# Antibody edits against a bacterial cyclophilin-like domain protein

The antibody Fv covered a patch of strands, loops and a short helical segment on a bacterial cyclophilin-like domain-containing protein. This surface mixed aromatic side chains with acidic and basic ones. All structures were predicted, and each outcome came from comparing those computed interfaces, not from measurement.

Target sequence: MHIKFTIDGATVEAVLEDNPTARDFASMLPMTAKFEDFHSTEKISYLSRKLSTEGATADYEANVWDITYYVPWGNLAIFYREYRPSRDLIKLGRITTGREALLRSSSFTATIESVEK

Starting antibody: VH: DVQLQESGPSLVKPSQTLSLTCSVTGDSISGHPWSWIRKFPGNRLEYMGYVLSEENYHYNPSLKSRISITRDTSKNQYYLDLNSVTTEDTATYYCANHHFDYWGQGTLVTVSA VL: DIVLTQSPATLSVTPGNSVSLSCRASQSIYQYLHWYQQKSHESPRLLIKYATELESGIPSRFSGSGSGTDFTLSINSVETEDFGMYFCQQFYTVPATFGGGTKLEIK

Folding the sequences together gives this model.
Amino acid sequence: MHIKFTIDGATVEAVLEDNPTARDFASMLPMTAKFEDFHSTEKISYLSRKLSTEGATADYEANVWDITYYVPWGNLAIFYREYRPSRDLIKLGRITTGREALLRSSSFTATIESVEK
Amino acid sequence: DVQLQESGPSLVKPSQTLSLTCSVTGDSISGHPWSWIRKFPGNRLEYMGYVLSEENYHYNPSLKSRISITRDTSKNQYYLDLNSVTTEDTATYYCANHHFDYWGQGTLVTVSA
Amino acid sequence: DIVLTQSPATLSVTPGNSVSLSCRASQSIYQYLHWYQQKSHESPRLLIKYATELESGIPSRFSGSGSGTDFTLSINSVETEDFGMYFCQQFYTVPATFGGGTKLEIK
């Protein structure tokens, strides 16, 4: 499934995984999300509700430009730098294009929506 | 910079509800978790819980159903209610942000007959 | 709940000497550990975040090391303003939990 972020007129494209948690995230779209910088390695956004983790293995080691869900605090985490591994991450998807828009500000608001084919 | 300030009564009788307010300036409380922590006599710290929304919150199981953490975004405040208090709830109560880098000054609440 | 065990409970030191404070977790918390200083009648002051990152405005004589279950706060050349309580905190899981503290006092 393809999604896009709109940030101050710039478009960022991503692809979601085919897993139950990523599908639950997709069911919240379209949405507006506030992101903030965290650890100088990731952009995080707290969701208005927690995602389903039923059937998920929350031991994923994130790669740069992954979109992940951090289970204990219920937040998205988009990694833009290498960091030490962490447990309780579930991969939701990956940023494919427009990555520079995520780095222009320490915090930003994005509109996130499904992309029609 | 973010600033947090606790307010509320300093004395509460057993069996009553302890109610505290955290006033936040320098950031909107919308979209972020906000926490309550308490410090008992003897320097033991206990994380009480956080609130982000009606569908995203957490209460420490040690407090069971006695605790409620709510917010009012129009006032930029969030609140602690602790029901059915006993003398064992005597503590200094702190509010803190989601990164734990900003804490309120703390307010001592004594539970006494 | 994840238990954090701090040792020693009290550490007496002459200013100018160096010390190390220990925090051990009952299970791996990776790097999700903060160190705090708390002086009498004050709120906790964040010193070290994510086990090793020095918080802005904290003197470089403070440092943190470790990951997983064993963590250390080091103070190189203790100054008189450093006396007080030191706490570790994990936030890997909810509820977040704190260690019992180490009191650093003048010898």

Antibody residues are marked HC (heavy chain) or LC (light chain) and numbered sequentially along each chain; unmarked residues belong to the target. Each design was compared with the parent sequence, the best one at that point.

## Design 1

HC Phe100→Leu changed a CDR-H3 ring resting on Trp73. LC Tyr92→Phe changed a CDR-L3 residue that lay against Arg87 and hydrogen-bonded to Tyr70 through its backbone. The pair was computed to be strongly unfavorable. No reliable pose emerged, so lost aromatic packing on Trp73 was only a possible cause.

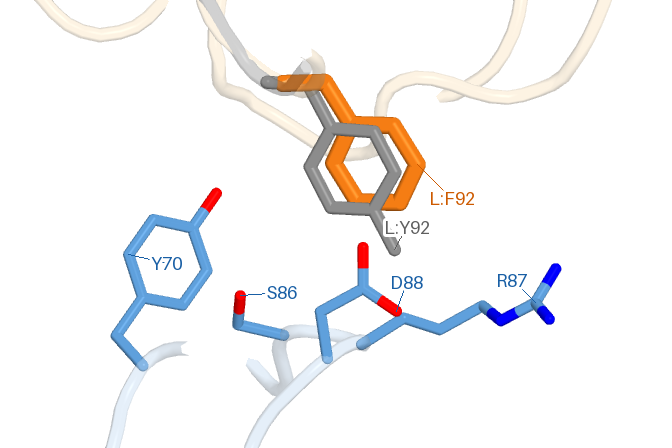
LC Tyr92→Phe overlaid on the parent pose near Tyr70 and Arg87, with the old side chain gray, the new one orange and target residues blue. Dashes in these pictures mark polar contacts in a single prediction; a bond that most other predictions lack is treated as absent in the text.

## Design 2

LC Tyr30→Gly, LC Tyr32→Phe and LC Phe91→Tyr came together. The first position touched Ser86 and hydrogen-bonded to Arg87, the second grazed Tyr70 and Ser86, and the third's backbone bonded to Trp73. The computed effect was highly unfavorable. The antibody could not be placed with confidence, and no single edit could be blamed.

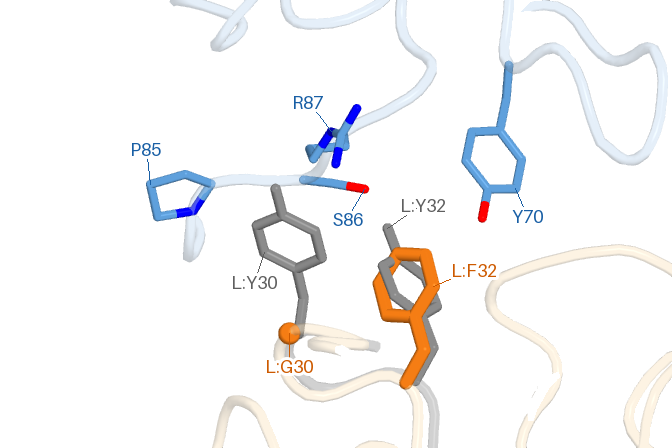
LC Tyr32→Phe and LC Tyr30→Gly overlaid on the parent pose near Tyr70, Ser86 and Arg87.

## Design 3

HC Asn56→Trp enlarged a CDR-H2 residue that hydrogen-bonded to the Leu47 backbone and touched Lys50, while LC Tyr92→Asp replaced the ring against Arg87. This design was computed to be very unfavorable. Its pose was uncertain, though tryptophan may have been too bulky for the amide's site.

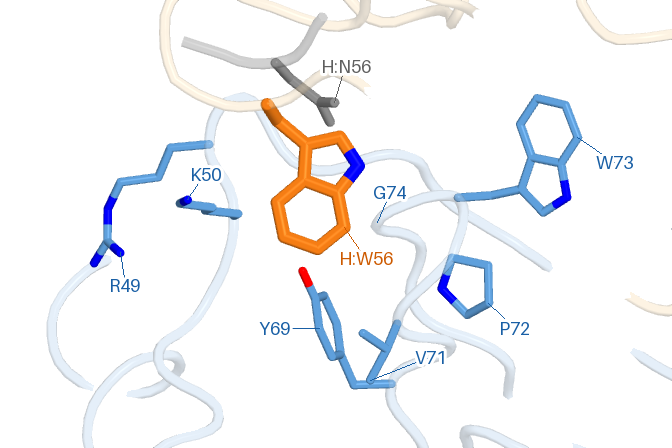
HC Asn56→Trp near Arg49, Lys50 and Trp73.

## Design 4

HC Tyr50→Lys replaced a ring that met Trp73 and hydrogen-bonded to Lys50. HC Leu52→Val and LC Val94→Ala shortened side chains touching Tyr46 and Trp73, respectively. Together they were computed to be strongly unfavorable, with no dependable pose. Thinner packing and a positive charge beside Lys50 were plausible causes.

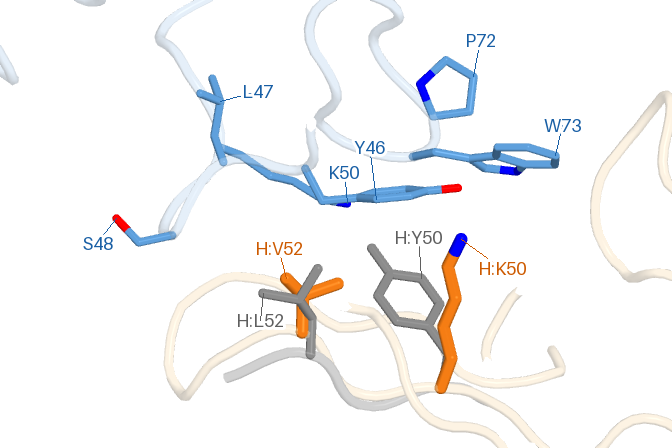
HC Tyr50→Lys and HC Leu52→Val near Tyr46, Lys50 and Trp73.

## Design 5

HC His32→Leu altered a residue that brushed Glu36 and Tyr46, HC Leu52→Gly removed a side chain on Tyr46, and LC Tyr50→Ser removed a ring against Phe38 and His39. A large unfavorable change was computed. The complex was too uncertain to interpret, although uncovering Tyr46 may have contributed.

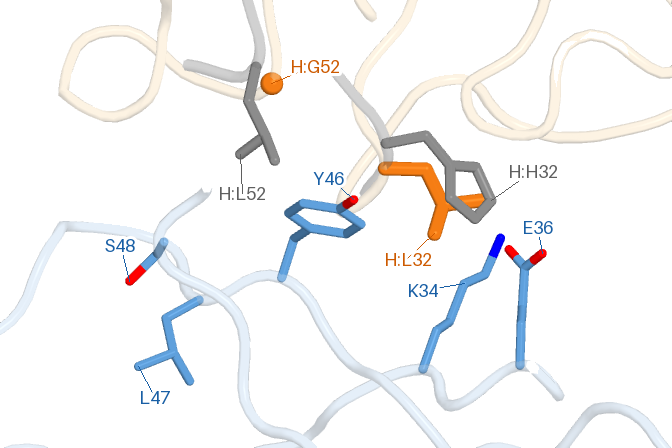
HC His32→Leu and HC Leu52→Gly near Glu36 and Tyr46.

## Design 6

LC Tyr30→Gly removed the ring on Ser86 and Arg87. It came with LC Gln31→Ser, at a glancing contact with Arg84, and LC Pro95→Phe, at a position without lasting contact. The set was computed to be about neutral. None of the new residues engaged the target steadily, and LC Val94 left Trp73. New packing of HC Pro33 on Trp73 and HC Leu52 on Ser48 may have compensated.

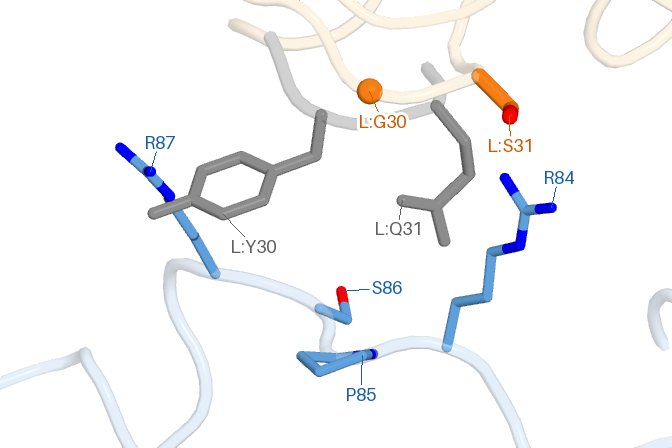
LC Tyr30→Gly and LC Gln31→Ser near Arg84, Ser86 and Arg87.

## Design 7

HC His99→Lys changed a CDR-H3 residue that hydrogen-bonded to Glu36 and touched Phe38. The edit was computed to be favorable and entered the parent sequence. Lysine formed a salt bridge with Glu36, probably suiting the carboxylate better than a mostly uncharged histidine. HC His32 also settled on Tyr46, and the HC Tyr57 backbone bonded to Lys50.

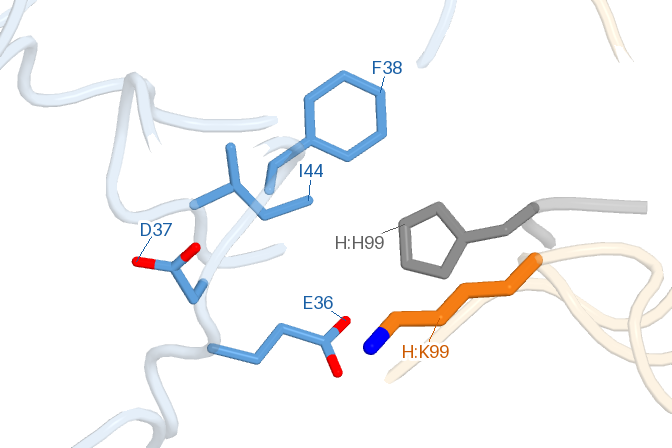
HC His99→Lys near Glu36 and Phe38.

## Design 8

HC His32→Tyr, LC Gln31→Asp and LC Tyr92→Lys were combined. The histidine had rested on Tyr46, the glutamine had bonded to His39 and touched Tyr83, and the tyrosine had contacted Tyr70. Computed to be strongly favorable, this design became the parent sequence.

HC Tyr32 lay against Lys34 and Glu36, and LC Asp31 hydrogen-bonded to His39 and Tyr83. LC Lys92 kept the backbone bond to Tyr70 and added a salt bridge with Asp88. LC Tyr30 gained hydrogen bonds to Asp88 and the Arg87 backbone. Better polar pairing probably outweighed contacts lost elsewhere, but no edit was isolated.

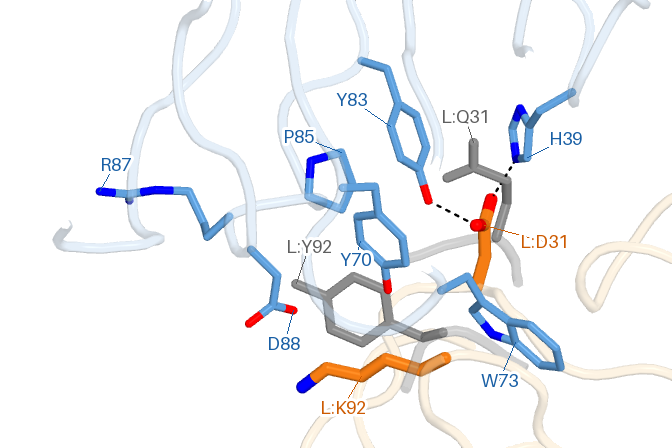
LC Tyr92→Lys and LC Gln31→Asp near His39, Tyr70, Tyr83 and Asp88.

## Design 9

LC Tyr50→Ser alone removed the CDR-L2 ring against Phe38 and His39. Its computed effect was roughly neutral, and it was not kept. Serine still touched His39, suggesting that the ring added little.

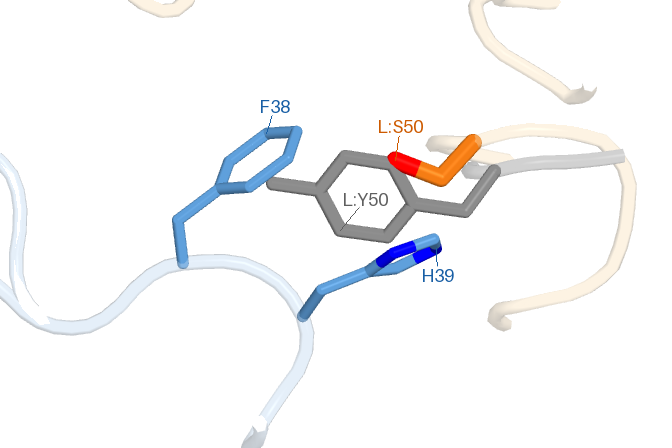
LC Tyr50→Ser beside Phe38 and His39.

## Design 10

HC Lys99→Met replaced the charged partner of Glu36. LC Tyr30→Phe took the hydroxyl from a residue bonded to Arg87 and Asp88, and LC Asp31→Lys reversed the charge facing His39 and Tyr83. The result was computed to be very unfavorable. Methionine lay against Glu36 and Phe38, phenylalanine met Arg84 and Pro85, and lysine only skimmed His39. The combined loss of polar bonds was the likely cost.

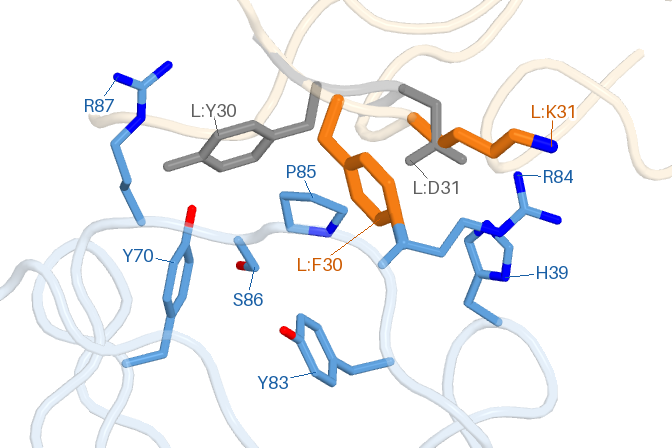
LC Tyr30→Phe and LC Asp31→Lys near His39, Tyr83 and Pro85.

## Design 11

HC Asn56→Gln lengthened the amide bonded to Leu47, LC Tyr30→Thr shortened the residue bonded to Arg87 and Asp88, and LC Val94→Leu enlarged one on Trp73. These edits were computed to be unfavorable. Glutamine bonded instead to the Trp73 and Gly74 backbones, threonine hardly reached Pro85, and leucine added contact with Pro72. The new contacts apparently did not repay the lost bonds.

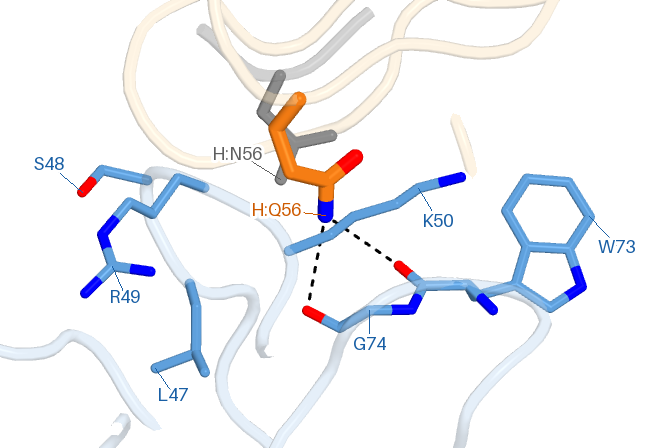
HC Asn56→Gln near Leu47, Trp73 and Gly74.

## Design 12

LC Tyr30→Trp enlarged the CDR-L1 ring that lay along Pro85 and Ser86 and bonded to Arg87 and Asp88. An unfavorable effect was computed. Tryptophan rested on Arg84 and Pro85 without those hydrogen bonds, suggesting that extra aromatic surface could not replace the hydroxyl.

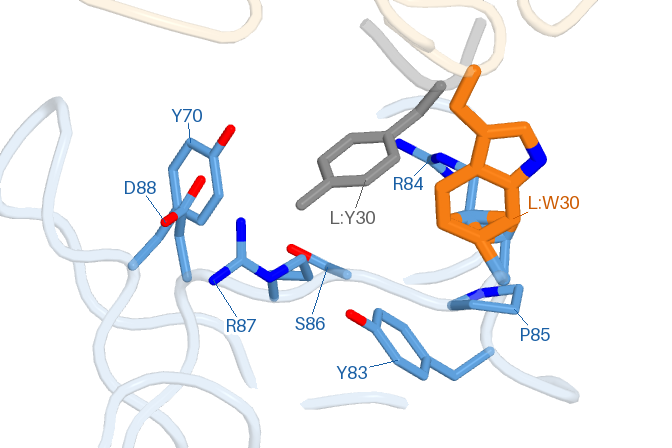
LC Tyr30→Trp near Arg84, Pro85 and Asp88.

## Design 13

HC Pro33→Arg replaced a compact CDR-H1 residue on Tyr46, and HC Tyr57→Ile changed one in faint contact with Lys50. The pair was computed to be highly unfavorable. Arginine touched Tyr46 and bonded to the Trp73 backbone, while isoleucine made no stable contact. HC Glu55 and HC Asn56 lost their packing on Arg49 and Lys50, so disturbance of CDR-H2 may have been responsible.

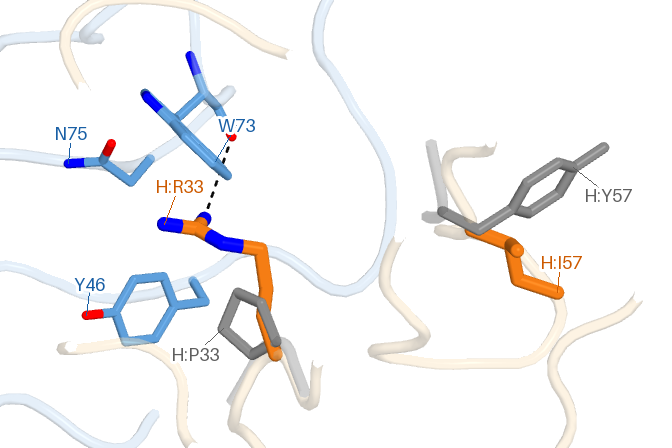
HC Pro33→Arg and HC Tyr57→Ile with Tyr46 and Trp73.

## Design 14

LC Tyr30→Arg put a positive charge in place of the ring bonded to Arg87 and Asp88. It was computed to be unfavorable. Arginine touched Ser86 and bonded to the Pro85 backbone, but formed no salt bridge with Asp88. Tyrosine's geometry seemed to matter more than a complementary charge.

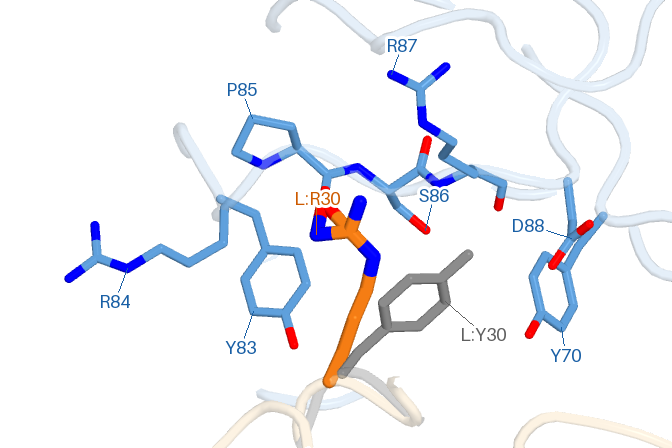
LC Tyr30→Arg near Pro85, Ser86 and Asp88.

## Design 15

HC Tyr50→Gly removed a ring on Trp73, and HC Ser53→Asp changed a residue hydrogen-bonded to the Ser48 backbone. The computed outcome was strongly unfavorable, with no trustworthy pose. A cavity beside Trp73 or the loss of serine's hydrogen-bond donor could have contributed.

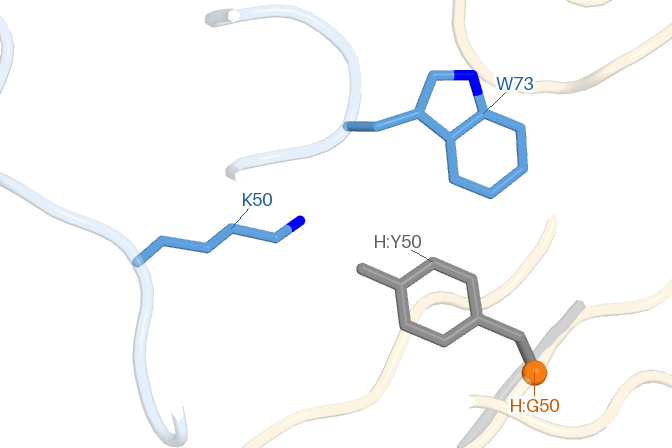
HC Tyr50→Gly overlaid on the parent pose near Lys50 and Trp73.

## Design 16

LC Tyr50→Ser, at the contact with Phe38 and His39, was paired with LC Ala96→Val, where alanine had no persistent contact. The combination was computed to be favorable, and both edits joined the parent sequence. Serine only brushed His39, while valine reached Trp73. Since the serine edit alone had been neutral in design 9, the gain probably came from valine's nonpolar packing against the indole.

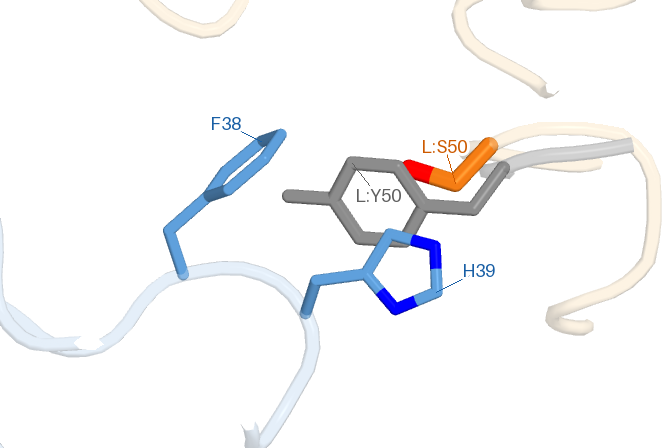
LC Tyr50→Ser with Phe38 and His39.

## Design 17

HC Ser53→His changed the partner of the Ser48 backbone, and LC Tyr32→Glu replaced a ring nestled among Phe38, Tyr70 and Tyr83. This design was computed to be unfavorable. Histidine preserved the bond, but glutamate made only marginal contacts, and LC Tyr30 lost its bond to Asp88. A carboxylate probably suited that aromatic cluster poorly, though neither edit was tested alone.

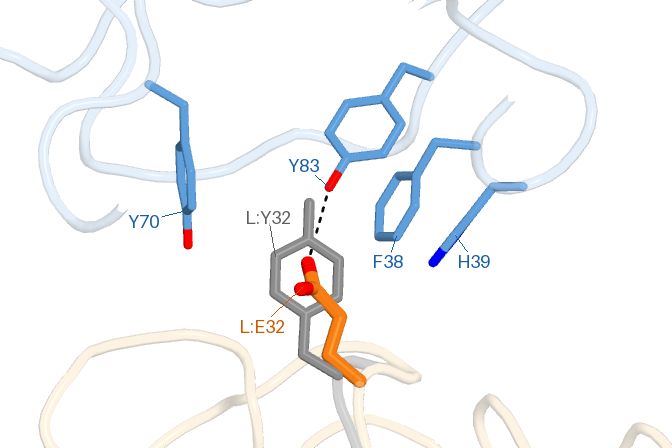
LC Tyr32→Glu near Phe38, Tyr70 and Tyr83.

## Design 18

HC Asn56→Tyr replaced the amide that bonded to the Leu47 backbone and touched Lys50. The edit was computed to be strongly unfavorable. Tyrosine spread along Leu47 to Lys50 and bonded to the Trp73 backbone instead. HC Tyr50 lost its bond to Lys50 and HC Glu55 left Arg49, suggesting that the ring displaced its neighbors.

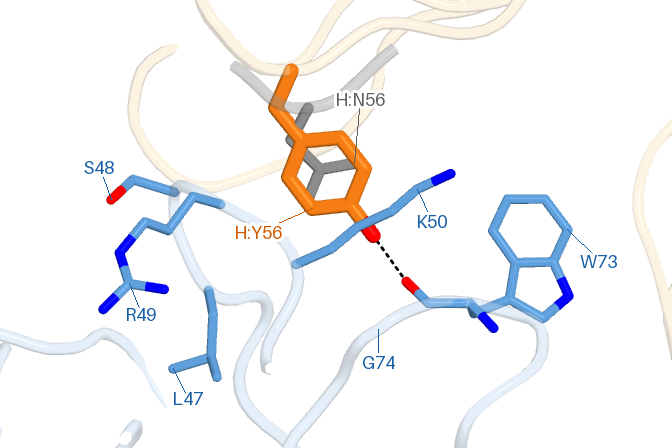
HC Asn56→Tyr near Leu47, Arg49, Lys50 and Trp73.

## The resulting antibody

Design 16 was the best overall, computed to be far more favorable than the start, with a confidently predicted interface. It carried HC His32→Tyr, HC His99→Lys, LC Gln31→Asp, LC Tyr50→Ser, LC Tyr92→Lys and LC Ala96→Val.

Final sequence: VH: DVQLQESGPSLVKPSQTLSLTCSVTGDSISGYPWSWIRKFPGNRLEYMGYVLSEENYHYNPSLKSRISITRDTSKNQYYLDLNSVTTEDTATYYCANHKFDYWGQGTLVTVSA VL: DIVLTQSPATLSVTPGNSVSLSCRASQSIYDYLHWYQQKSHESPRLLIKSATELESGIPSRFSGSGSGTDFTLSINSVETEDFGMYFCQQFKTVPVTFGGGTKLEIK

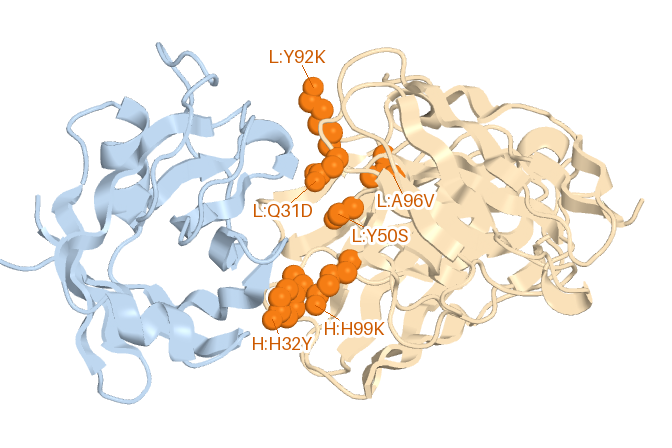
The final complex, with the target pale blue, the antibody pale orange and the changed side chains as orange spheres.

## What this target wanted

The predictions favored nonpolar cover for the target's aromatic residues: HC Tyr50, LC Val94 and LC Val96 on Trp73, HC Pro33 and HC Leu52 on Tyr46, and LC Tyr32 among Phe38, Tyr70 and Tyr83. The ring of LC Tyr50 appeared dispensable.

Around that core, they favored well-placed polar groups: HC Asn56 at the Leu47 backbone, HC His98 at Glu36, LC Asp31 at His39 and Tyr83, and LC Tyr30 once it had engaged Asp88. HC Lys99 and, as part of a combined change, LC Lys92 were favored near Glu36 and Asp88, although their salt bridges were not evident in the final model.

The predictions argued against bulky rings replacing HC Asn56 and against trading established hydrogen bonds for more surface contact. Less certainly, because those edits came in groups, they also argued against shrinking or charging the side chains of the nonpolar core.